# Refining a nanobody against a bacterial TetR family regulator

The starting design was a 121-residue nanobody, modelled with its CDR2 loop lying against the helices of a bacterial TetR family transcriptional regulator. Every binding claim here comes from computed structures, and none from measurement.

Target: MTDKPYHHGNLRTELIEAGIDILNTEGLKGFSLRKVAAKCGVSHTAPYSHFRDIDALIMAMSEHVTNQFVESLSLFETGKANEEDAVLIIGKAYINFFKEHPPYFQFLFYHSGININLDKEDSQDYPPFAIFQKTAFDMFEKKGYKRESFPERLASLWSVVHGIVALLTNPNIKYSGDWQKVFQNIIK

Starting nanobody: QVQLQESGGGLVQPGGSLRLSCAASGRISRSDPTSWFRQAPGKEREFVAVALFKFNFTFYADSVQGRFTVSRDDAKNTVYLQMNSLKPEDTAVYYCAIIPPGTFSLDKAYWGQGTQVTVSS

Predicted starting complex, target first:
């Protein structure tokens, strides 16, 4: 069995990934740098060469996931044929990101402390959601929807995408079909 | 700066297949969006496909879905567009494009020179 990282010298990334797994499994009360070191097979002092304390590790975990999430949604200009296609593309990319990284869903929304305010009309502070919101609002404007309805319409669209991700990342829920096709059937 | 060169175009009968290549002079990051566009005479440039290989994600225009496939050979630093079941409507110059890290705009994309695909009997 080959569960070692591709790059053996990349301890920082290994500690981050192990941290995400441990935090998801044991919660904040069970989370410690010692446990992360043990999971990576290194001395319990080795993490301190990369992270000053546990809060620094949690911040690095959030940054690591957020930066990848932003990258995964960086398709809207390239894939955009029109605003409806852009929403379809970004929703499928959202679903795909968590399909490829199931532990990131639980970490982001249950442990990382991200703050999303759906009543906010201007750009969101959390960058992946700002991308999603802008894409949705551009489509709503093209459709001629009244601006007063945008927060409710965004909440509806996000509920579909987020709900699908919640289902596909839950190991107790079995579905052999294509969740991205399910998404497409709902919004088309 | 990355330079892109498409190849593999040509004349093919309806129902035929072609594989286009997009070779890059510099390293293509797997996290950079890689796209294919096409332009028929007298028409605007049209989206064909996009891939983010880092995330195992692809998206295709409705007109090519199920017929075209994007893939990558990391060792050759090359992206491919496999085109099957070709139709006369697929006749166009095909371009590959790569959007560099930290941008989200086609204005900043690297484009190839294009390769002609002609589908006719």
């Amino acid at each position: 069995m080959t569960d070692k990282p591709y790059h053996h010298g990349n301890l920082r990334t290994e500690l981050i990934e192990a941290g995400i797994d441990i935090l998801n499994t044991e919660g904040l009360k069970g989370f410690s740098l010692r446990k992360v070191a043990a999971k990576c097979g290194v001395s319990h002092t080795a993490p301190y060469s990369h992270f000053r304390d546990i809060d620094a590790l949690i911040m690095a975990m959030s940054e690591h996931v957020t930066n990848q999430f932003v990258e995964s949604l960086s398709l809207f200009e390239t894939g955009k044929a029109n605003e409806e296609d852009a929403v379809l593309i970004i929703g499928k990319a959202y679903i795909n990101f968590f399909k490829e990284h199931p532990p990131y869903f639980q970490f982001l929304f249950y442990h990382s402390g991200i703050n999303i305010n759906l009543d906010k009309e201007d750009s969101q502070d959390y960058p992946p959601f700002a991308i999603f919101q802008k894409t949705a609002f551009d489509m709503f404007e093209k459709k001629g929807y009244k601006r007063e309805s945008f927060p409710e319409r965004l909440a509806s669209l996000w509920s579909v995408v987020h709900g699908i991700v919640a289902l596909l990342t839950n190991p107790n829920i079995k579905y052999s079909g294509d969740w991205q096709k399910v998404f497409q059937n709902i919004i088309k | 700066q990355v330079q892109l060169q498409e190849s593999g175009g040509g004349l093919v009968q309806p129902g035929g297949s072609l594989r286009l290549s997009c070779a890059a002079s510099g390293r293509i990051s797997r996290s950079d969006p890689t796209s294919w566009f096409r332009q028929a005479p007298g028409k605007e440039r049209e989206f064909v496909a996009v891939a983010l290989f880092k995330f195992n994600f692809t998206f295709y225009a409705d007109s090519v879905q199920g017929r075209f496939t994007v893939s990558r050979d990391d060792a050759k630093n090359t992206v491919y567009l496999q085109m099957n079941s070709l139709k006369p409507e697929d006749t166009a110059v095909y371009y590959c494009a790569i959007i560099p890290p930290g941008t989200f705009s086609l204005d900043k994309a690297y484009w190839g020179q294009g390769t002609q695909v002609t589908v006719s009997s």

Residues are numbered sequentially along each chain, without an antibody numbering scheme. Three CDR2 phenylalanines made most of the contact. Phe55 lay against target Gln68, Glu71, Ser72 and Phe97, and its backbone hydrogen-bonded to Asn96. Phe57 met target Leu75, Ile89, Lys92, Ala93 and Asn96, while Phe59 covered Leu88, Ile89 and Lys92. Binder Lys54 and Asp62 formed salt bridges with target Glu71 and Lys188, respectively.

Each step mutated the working design, meaning the best so far, and was compared with it.

## Step 1

With arginine in place of Ser35, histidine in place of Leu52 and leucines in place of Phe55 and Phe104, the nanobody was predicted to bind much more weakly. No reliable complex emerged. Leu52 had rested on target Ser72 and Leu75, and Phe104 on Ser74. Losing the extensively engaged Phe55 ring was one plausible cost, but the four mutations could not be separated.

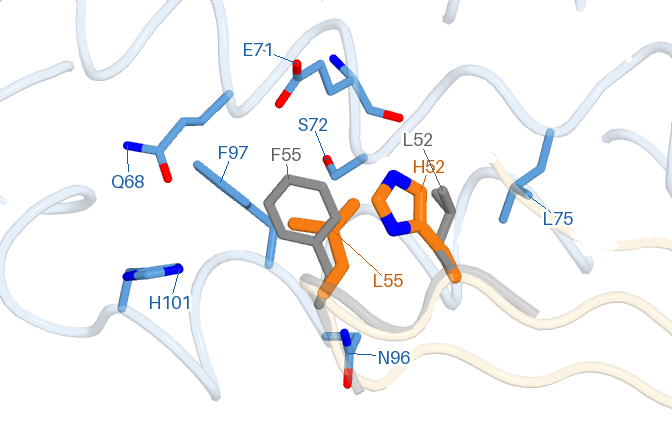
Leucine at 55 and histidine at 52, overlaid on the earlier pose near target Glu71, Leu75 and Phe97, with old side chains gray, new ones orange and target residues blue. Throughout, dashed lines are the polar contacts of just the one model drawn; some don't hold up in repeat predictions, and the text doesn't count them.

## Step 2

Arginine in place of Ser31, histidine in place of Lys54 and leucine in place of Phe59 gave far weaker predicted binding and no dependable pose. Histidine, usually uncharged, was unlikely to preserve the salt bridge to target Glu71. Leucine also offered less surface than phenylalanine to target Leu88, Ile89 and Lys92.

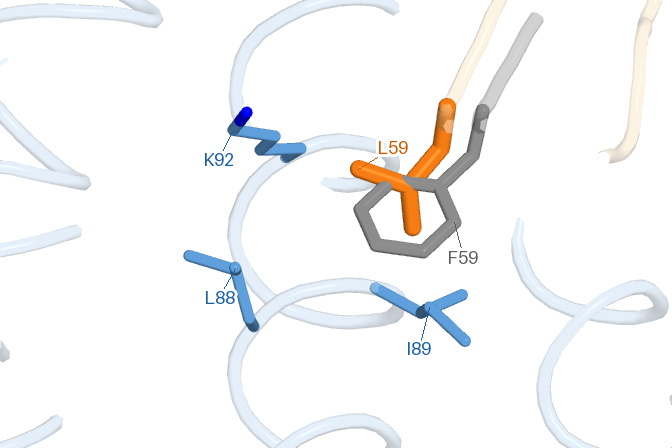
Leucine in place of Phe59, beside target Leu88, Ile89 and Lys92.

## Step 3

Valine in place of Pro33, asparagine in place of Leu52 and serine in place of Thr103 left predicted binding about the same. Valine inherited proline's contact with target Leu75, whereas Asn52 only grazed Glu71 and Leu75, and Ser103 brushed Ser74. Binder Pro101 gained contact with target Glu71. Leucine thus seemed dispensable at 52, though the starting design remained the working design.

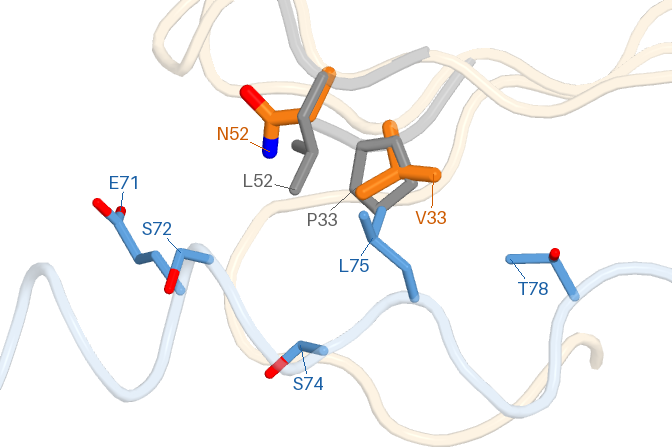
Asparagine at 52 and valine at 33, near target Glu71, Ser72 and Leu75.

## Step 4

A variant with proline in place of Ser35 and threonine in place of Phe57 was predicted to bind far more weakly, and could not be placed with confidence. Threonine was probably too small to span the surface from target Leu75 to Asn96. Ser35 had made no lasting contact, but proline there might have disturbed the nanobody's fold.

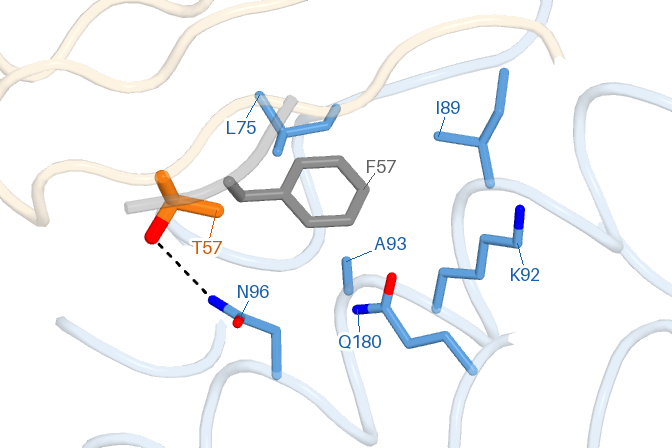
Threonine in place of Phe57, among target Leu75, Ile89, Lys92 and Ala93.

## Step 5

Lysine in place of Phe55, isoleucine in place of Phe59 and threonine in place of Leu106 also sharply weakened predicted binding. The pose was uncertain. Leu106 had only skimmed target Glu77 and Thr78, so the likelier cause was the removal of two well-packed rings, one exchanged for a flexible, charged chain.

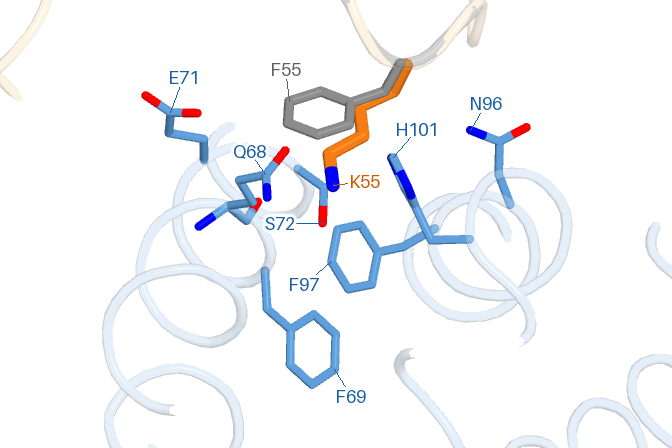
Lysine in place of Phe55, overlaid on the earlier pose near target Gln68, Glu71 and Phe97.

## Step 6

Given tyrosines in place of Leu52 and Ile99, and leucine in place of Phe57, the nanobody was expected to bind much more weakly. It had no convincing placement. Leucine kept position 57 hydrophobic but lacked the ring's broad face, while tyrosine at 52 may have crowded target Ser72 and Leu75.

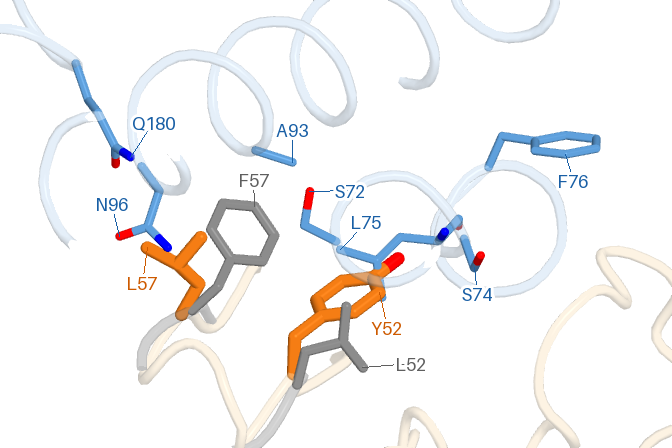
Leucine at 57 and tyrosine at 52, overlaid on the earlier pose near target Ser72, Leu75 and Ala93.

## Step 7

Isoleucine in place of Leu52, proline in place of Asn56 and asparagine in place of Phe104 produced a large drop in predicted binding, again without a trustworthy pose. Asn56 had scarcely reached target Asn96 and Glu100, but proline might have distorted the backbone between binder Phe55 and Phe57. The ring that had met target Ser74 was also gone.

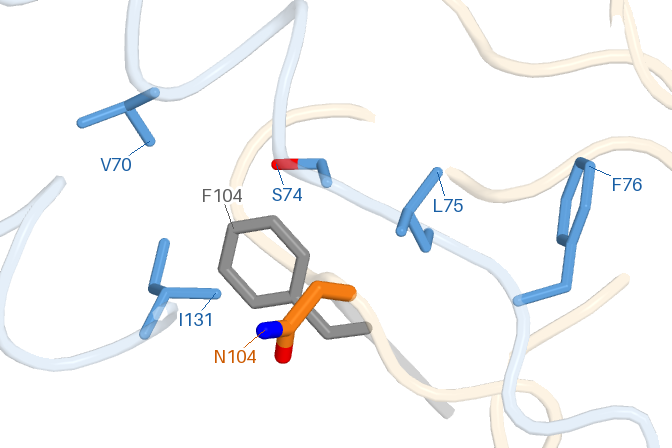
Asparagine in place of Phe104, near target Ser74, Leu75 and Phe76.

## Step 8

With arginine in place of Leu52 and leucine in place of Ile99, the design was predicted to bind far more weakly. Arg52 traded packing on target Ser72 and Leu75 for a hydrogen bond to the Glu71 backbone, and Leu99 just reached Leu75. Binder Phe57 moved from target Leu75 to Phe76. Poorer coverage of Leu75 may have outweighed the new bond, though these contacts hardly explained so large a loss.

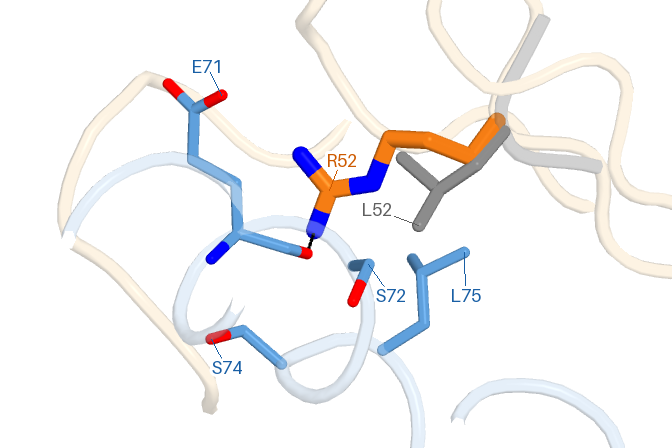
Arginine in place of Leu52, beside target Glu71, Ser72 and Leu75.

## Step 9

Proline in place of Ser29, glycine in place of Asn56, asparagine in place of Ile99 and tyrosine in place of Gly102 left predicted binding much weaker and the pose unresolved. None of the old residues had engaged the target firmly, so lost contacts offered little explanation. Exchanges involving proline and glycine may have reshaped the loops.

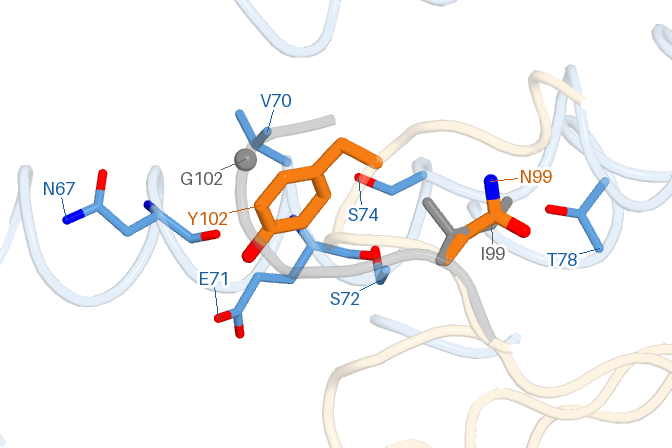
Tyrosine at 102 and asparagine at 99, overlaid on the earlier pose near target Val70, Ser74 and Thr78.

## Step 10

Carrying tyrosine in place of Phe55, threonine in place of Ile99 and serine in place of Thr103, the nanobody was predicted to bind more tightly. Tyr55 preserved phenylalanine's contacts and added hydrogen bonds to target Glu71 and the Gln68 backbone. A ring bearing a hydroxyl appeared to suit this partly polar site.

Thr99 reached target Thr78, where isoleucine had made no lasting contact, and binder Val50 met target Gly79. Ser103 stayed clear. The gain could not be assigned to one mutation, and all three entered the working design.

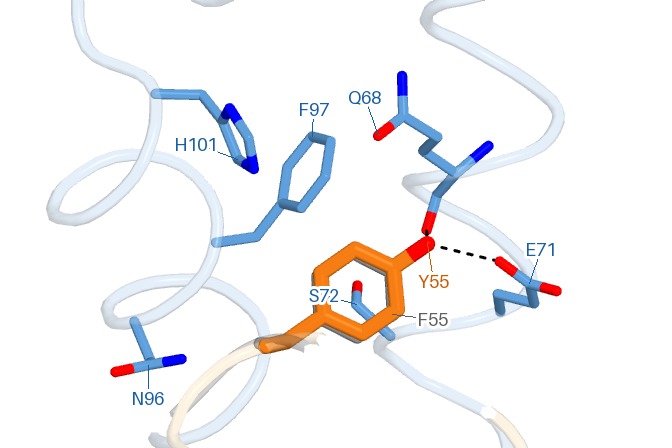
Tyrosine in place of Phe55, among target Gln68, Glu71, Asn96 and Phe97.

## Step 11

Tyrosines in place of Asp32 and Phe104, glutamine in place of Leu52 and leucine in place of Gly102 tightened predicted binding further. Gln52 kept contact with target Leu75 while hydrogen-bonding to the Glu71 backbone, a combination arginine had not achieved. Position 104 left target Ser74 and Phe76 to pack against Ile131 and form a backbone-to-backbone hydrogen bond with Glu77.

Leu102 lightly touched target Val70 and Ser74, and Tyr32 made no steady contact. Binder Phe57 picked up target Ile89, while Leu106 lost Thr78. All four mutations were carried forward.

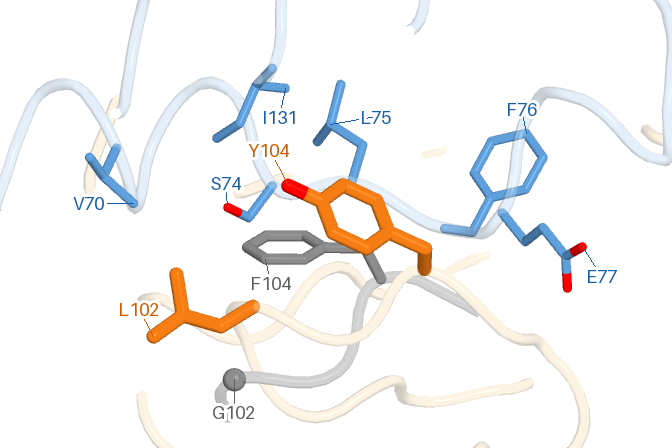
Tyrosine at 104 and leucine at 102, near target Ser74, Glu77 and Ile131.

## Step 12

Aspartate in place of Ser31 and serine in place of Pro33 yielded a design predicted to bind more tightly. Ser33 kept proline's contact with target Leu75 and added a hydrogen bond to the Ser74 backbone. Asp31, however, gave up a hydrogen bond to target Glu71 and set a negative charge beside it.

The pose shifted. Framework Phe37 and Phe47 met target Lys80 and Ile89, respectively, and binder Arg45 approached the like-charged Lys80. Gln52 lost its bond and its packing on Leu75, and Tyr104 left Ile131. The new bond and framework contacts may have outweighed these costs. Both mutations joined the working design.

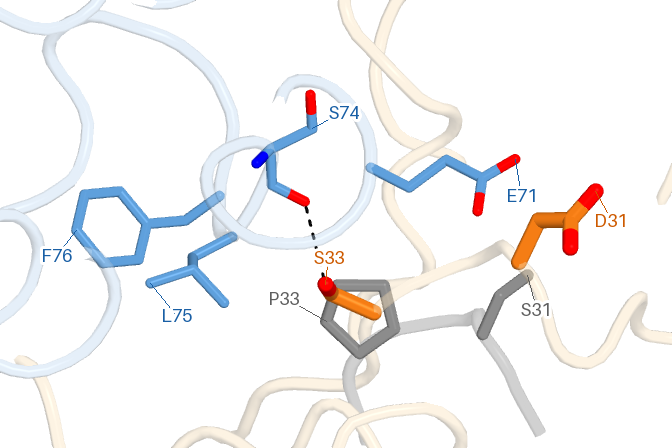
Serine at 33 and aspartate at 31, near target Glu71, Ser74 and Leu75.

## Step 13

With glycines in place of Ser33 and Ser103, histidine in place of Tyr55 and glutamate in place of Pro101, predicted binding weakened. His55 kept tyrosine's hydrogen bonds and its packing, except against target His101. Gly33 bonded to target Ser74 through its backbone but no longer covered Leu75, and position 101 moved from target Glu71 to Val70. Binder Gln52 and Thr99 gained bonds to the target backbone, apparently too little to offset reduced packing or looser loops.

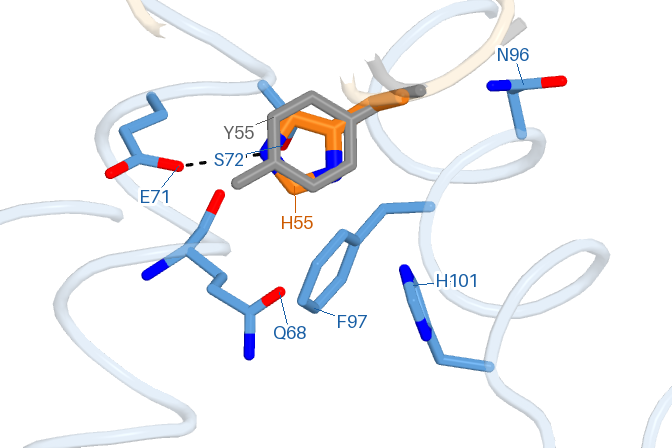
Histidine in place of Tyr55, among target Gln68, Glu71, Phe97 and His101.

## Step 14

A variant bearing arginine in place of Asp31, tryptophan in place of Gln52 and histidine in place of Asn56 was predicted to bind much more weakly. No credible pose was found, although arginine should have complemented target Glu71. Gln52 had only brushed target Glu71, Ser72 and Leu75, but there may have been no room for tryptophan.

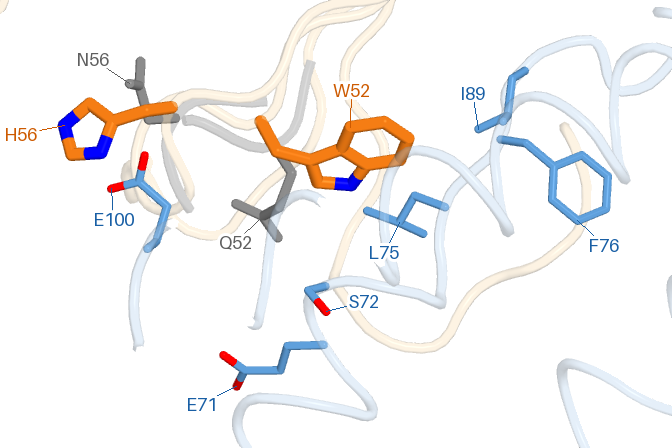
Tryptophan at 52 and histidine at 56, near target Glu71, Leu75 and Glu100.

## Step 15

Valine in place of Ser33, phenylalanine in place of Tyr55, glycine in place of Asn56 and asparagine in place of Thr99 made for weaker predicted binding. Removing the hydroxyls at 33 and 55 cost the hydrogen bonds to target Ser74, Gln68 and Glu71, consistent with their having helped earlier. Asn99 lost threonine's packing on target Leu75 and Phe76. The pose shifted too, drawing binder Phe37 away from target Lys80.

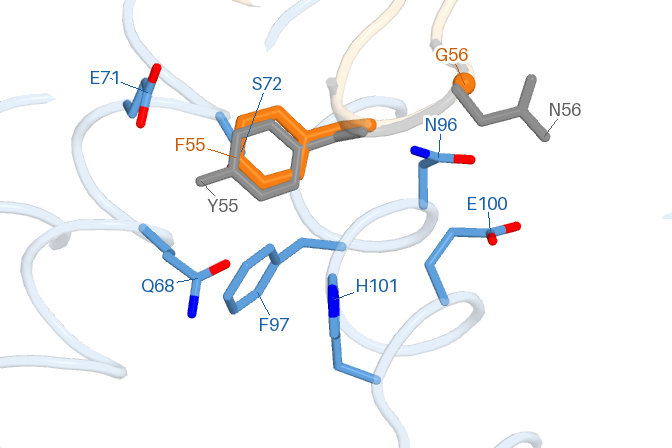
Phenylalanine at 55 and glycine at 56, near target Gln68, Glu71 and Asn96.

## Step 16

With histidine in place of Ser33, serine in place of Tyr55 and asparagine in place of Ala109, the nanobody was predicted to bind far more weakly. His33 added contacts with target Glu71, and Asn109 kept alanine's contacts with Glu77. Ser55, however, retained only its backbone bond to target Asn96, making the missing ring the likeliest cause. Binder Phe57 also lost target Ile89, and Leu102 its bond to Ser74.

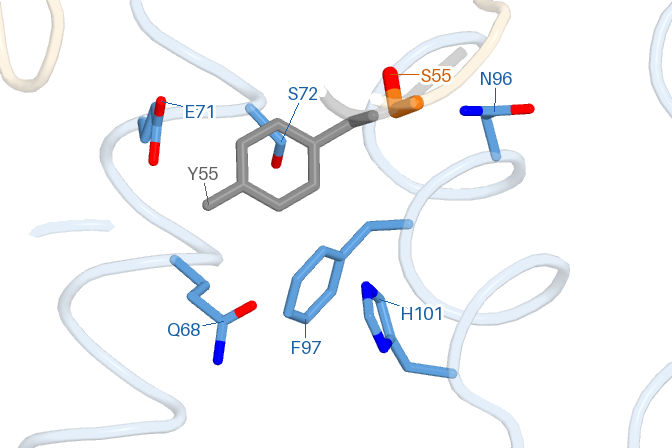
Serine in place of Tyr55, near target Gln68, Glu71, Asn96 and Phe97.

## The final design and what the target wants

The best design came from step 12 and combined the nine mutations of steps 10, 11 and 12. It had a confidently modelled interface and was predicted to bind far more tightly than the start.

Final nanobody: QVQLQESGGGLVQPGGSLRLSCAASGRISRDYSTSWFRQAPGKEREFVAVAQFKYNFTFYADSVQGRFTVSRDDAKNTVYLQMNSLKPEDTAVYYCAITPPLSYSLDKAYWGQGTQVTVSS

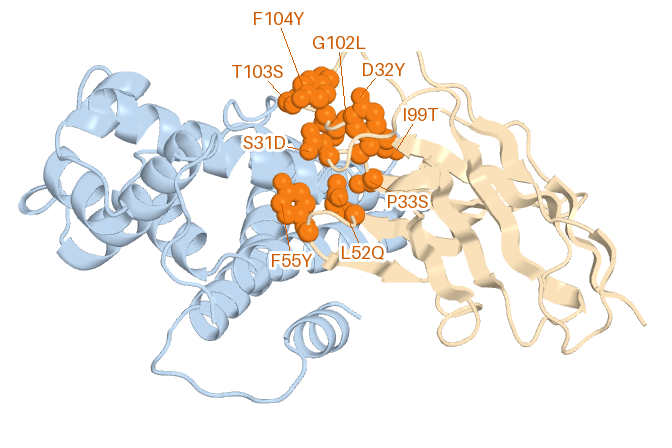
The final complex, with the target pale blue, the nanobody pale orange and side chains differing from the start as orange spheres.

The predictions favored an aromatic CDR2 core. Tyrosine at 55 both packed against target Phe97 and hydrogen-bonded to Gln68 and Glu71. Phenylalanines at 57 and 59 covered the surface around target Ile89 and Lys92, and Lys54 paired with Glu71.

Around that core, they favored small hydroxyl-bearing residues at 33 and 99 against target Leu75, and backbone hydrogen bonds from binder Leu102 and Ala109 to target Ser74 and Glu77. Framework Phe37, Phe47 and Trp111 extended the packing. The like-charge pairs at Asp31 and Arg45 were tolerated, with no evidence that they helped.

The predictions argued against nonaromatic residues at 55, 57 or 59, and against rings or arginine at 52, where leucine, asparagine and glutamine were accommodated. New prolines also appeared only in much weaker designs. Because every step combined mutations, each of these preferences remained an inference.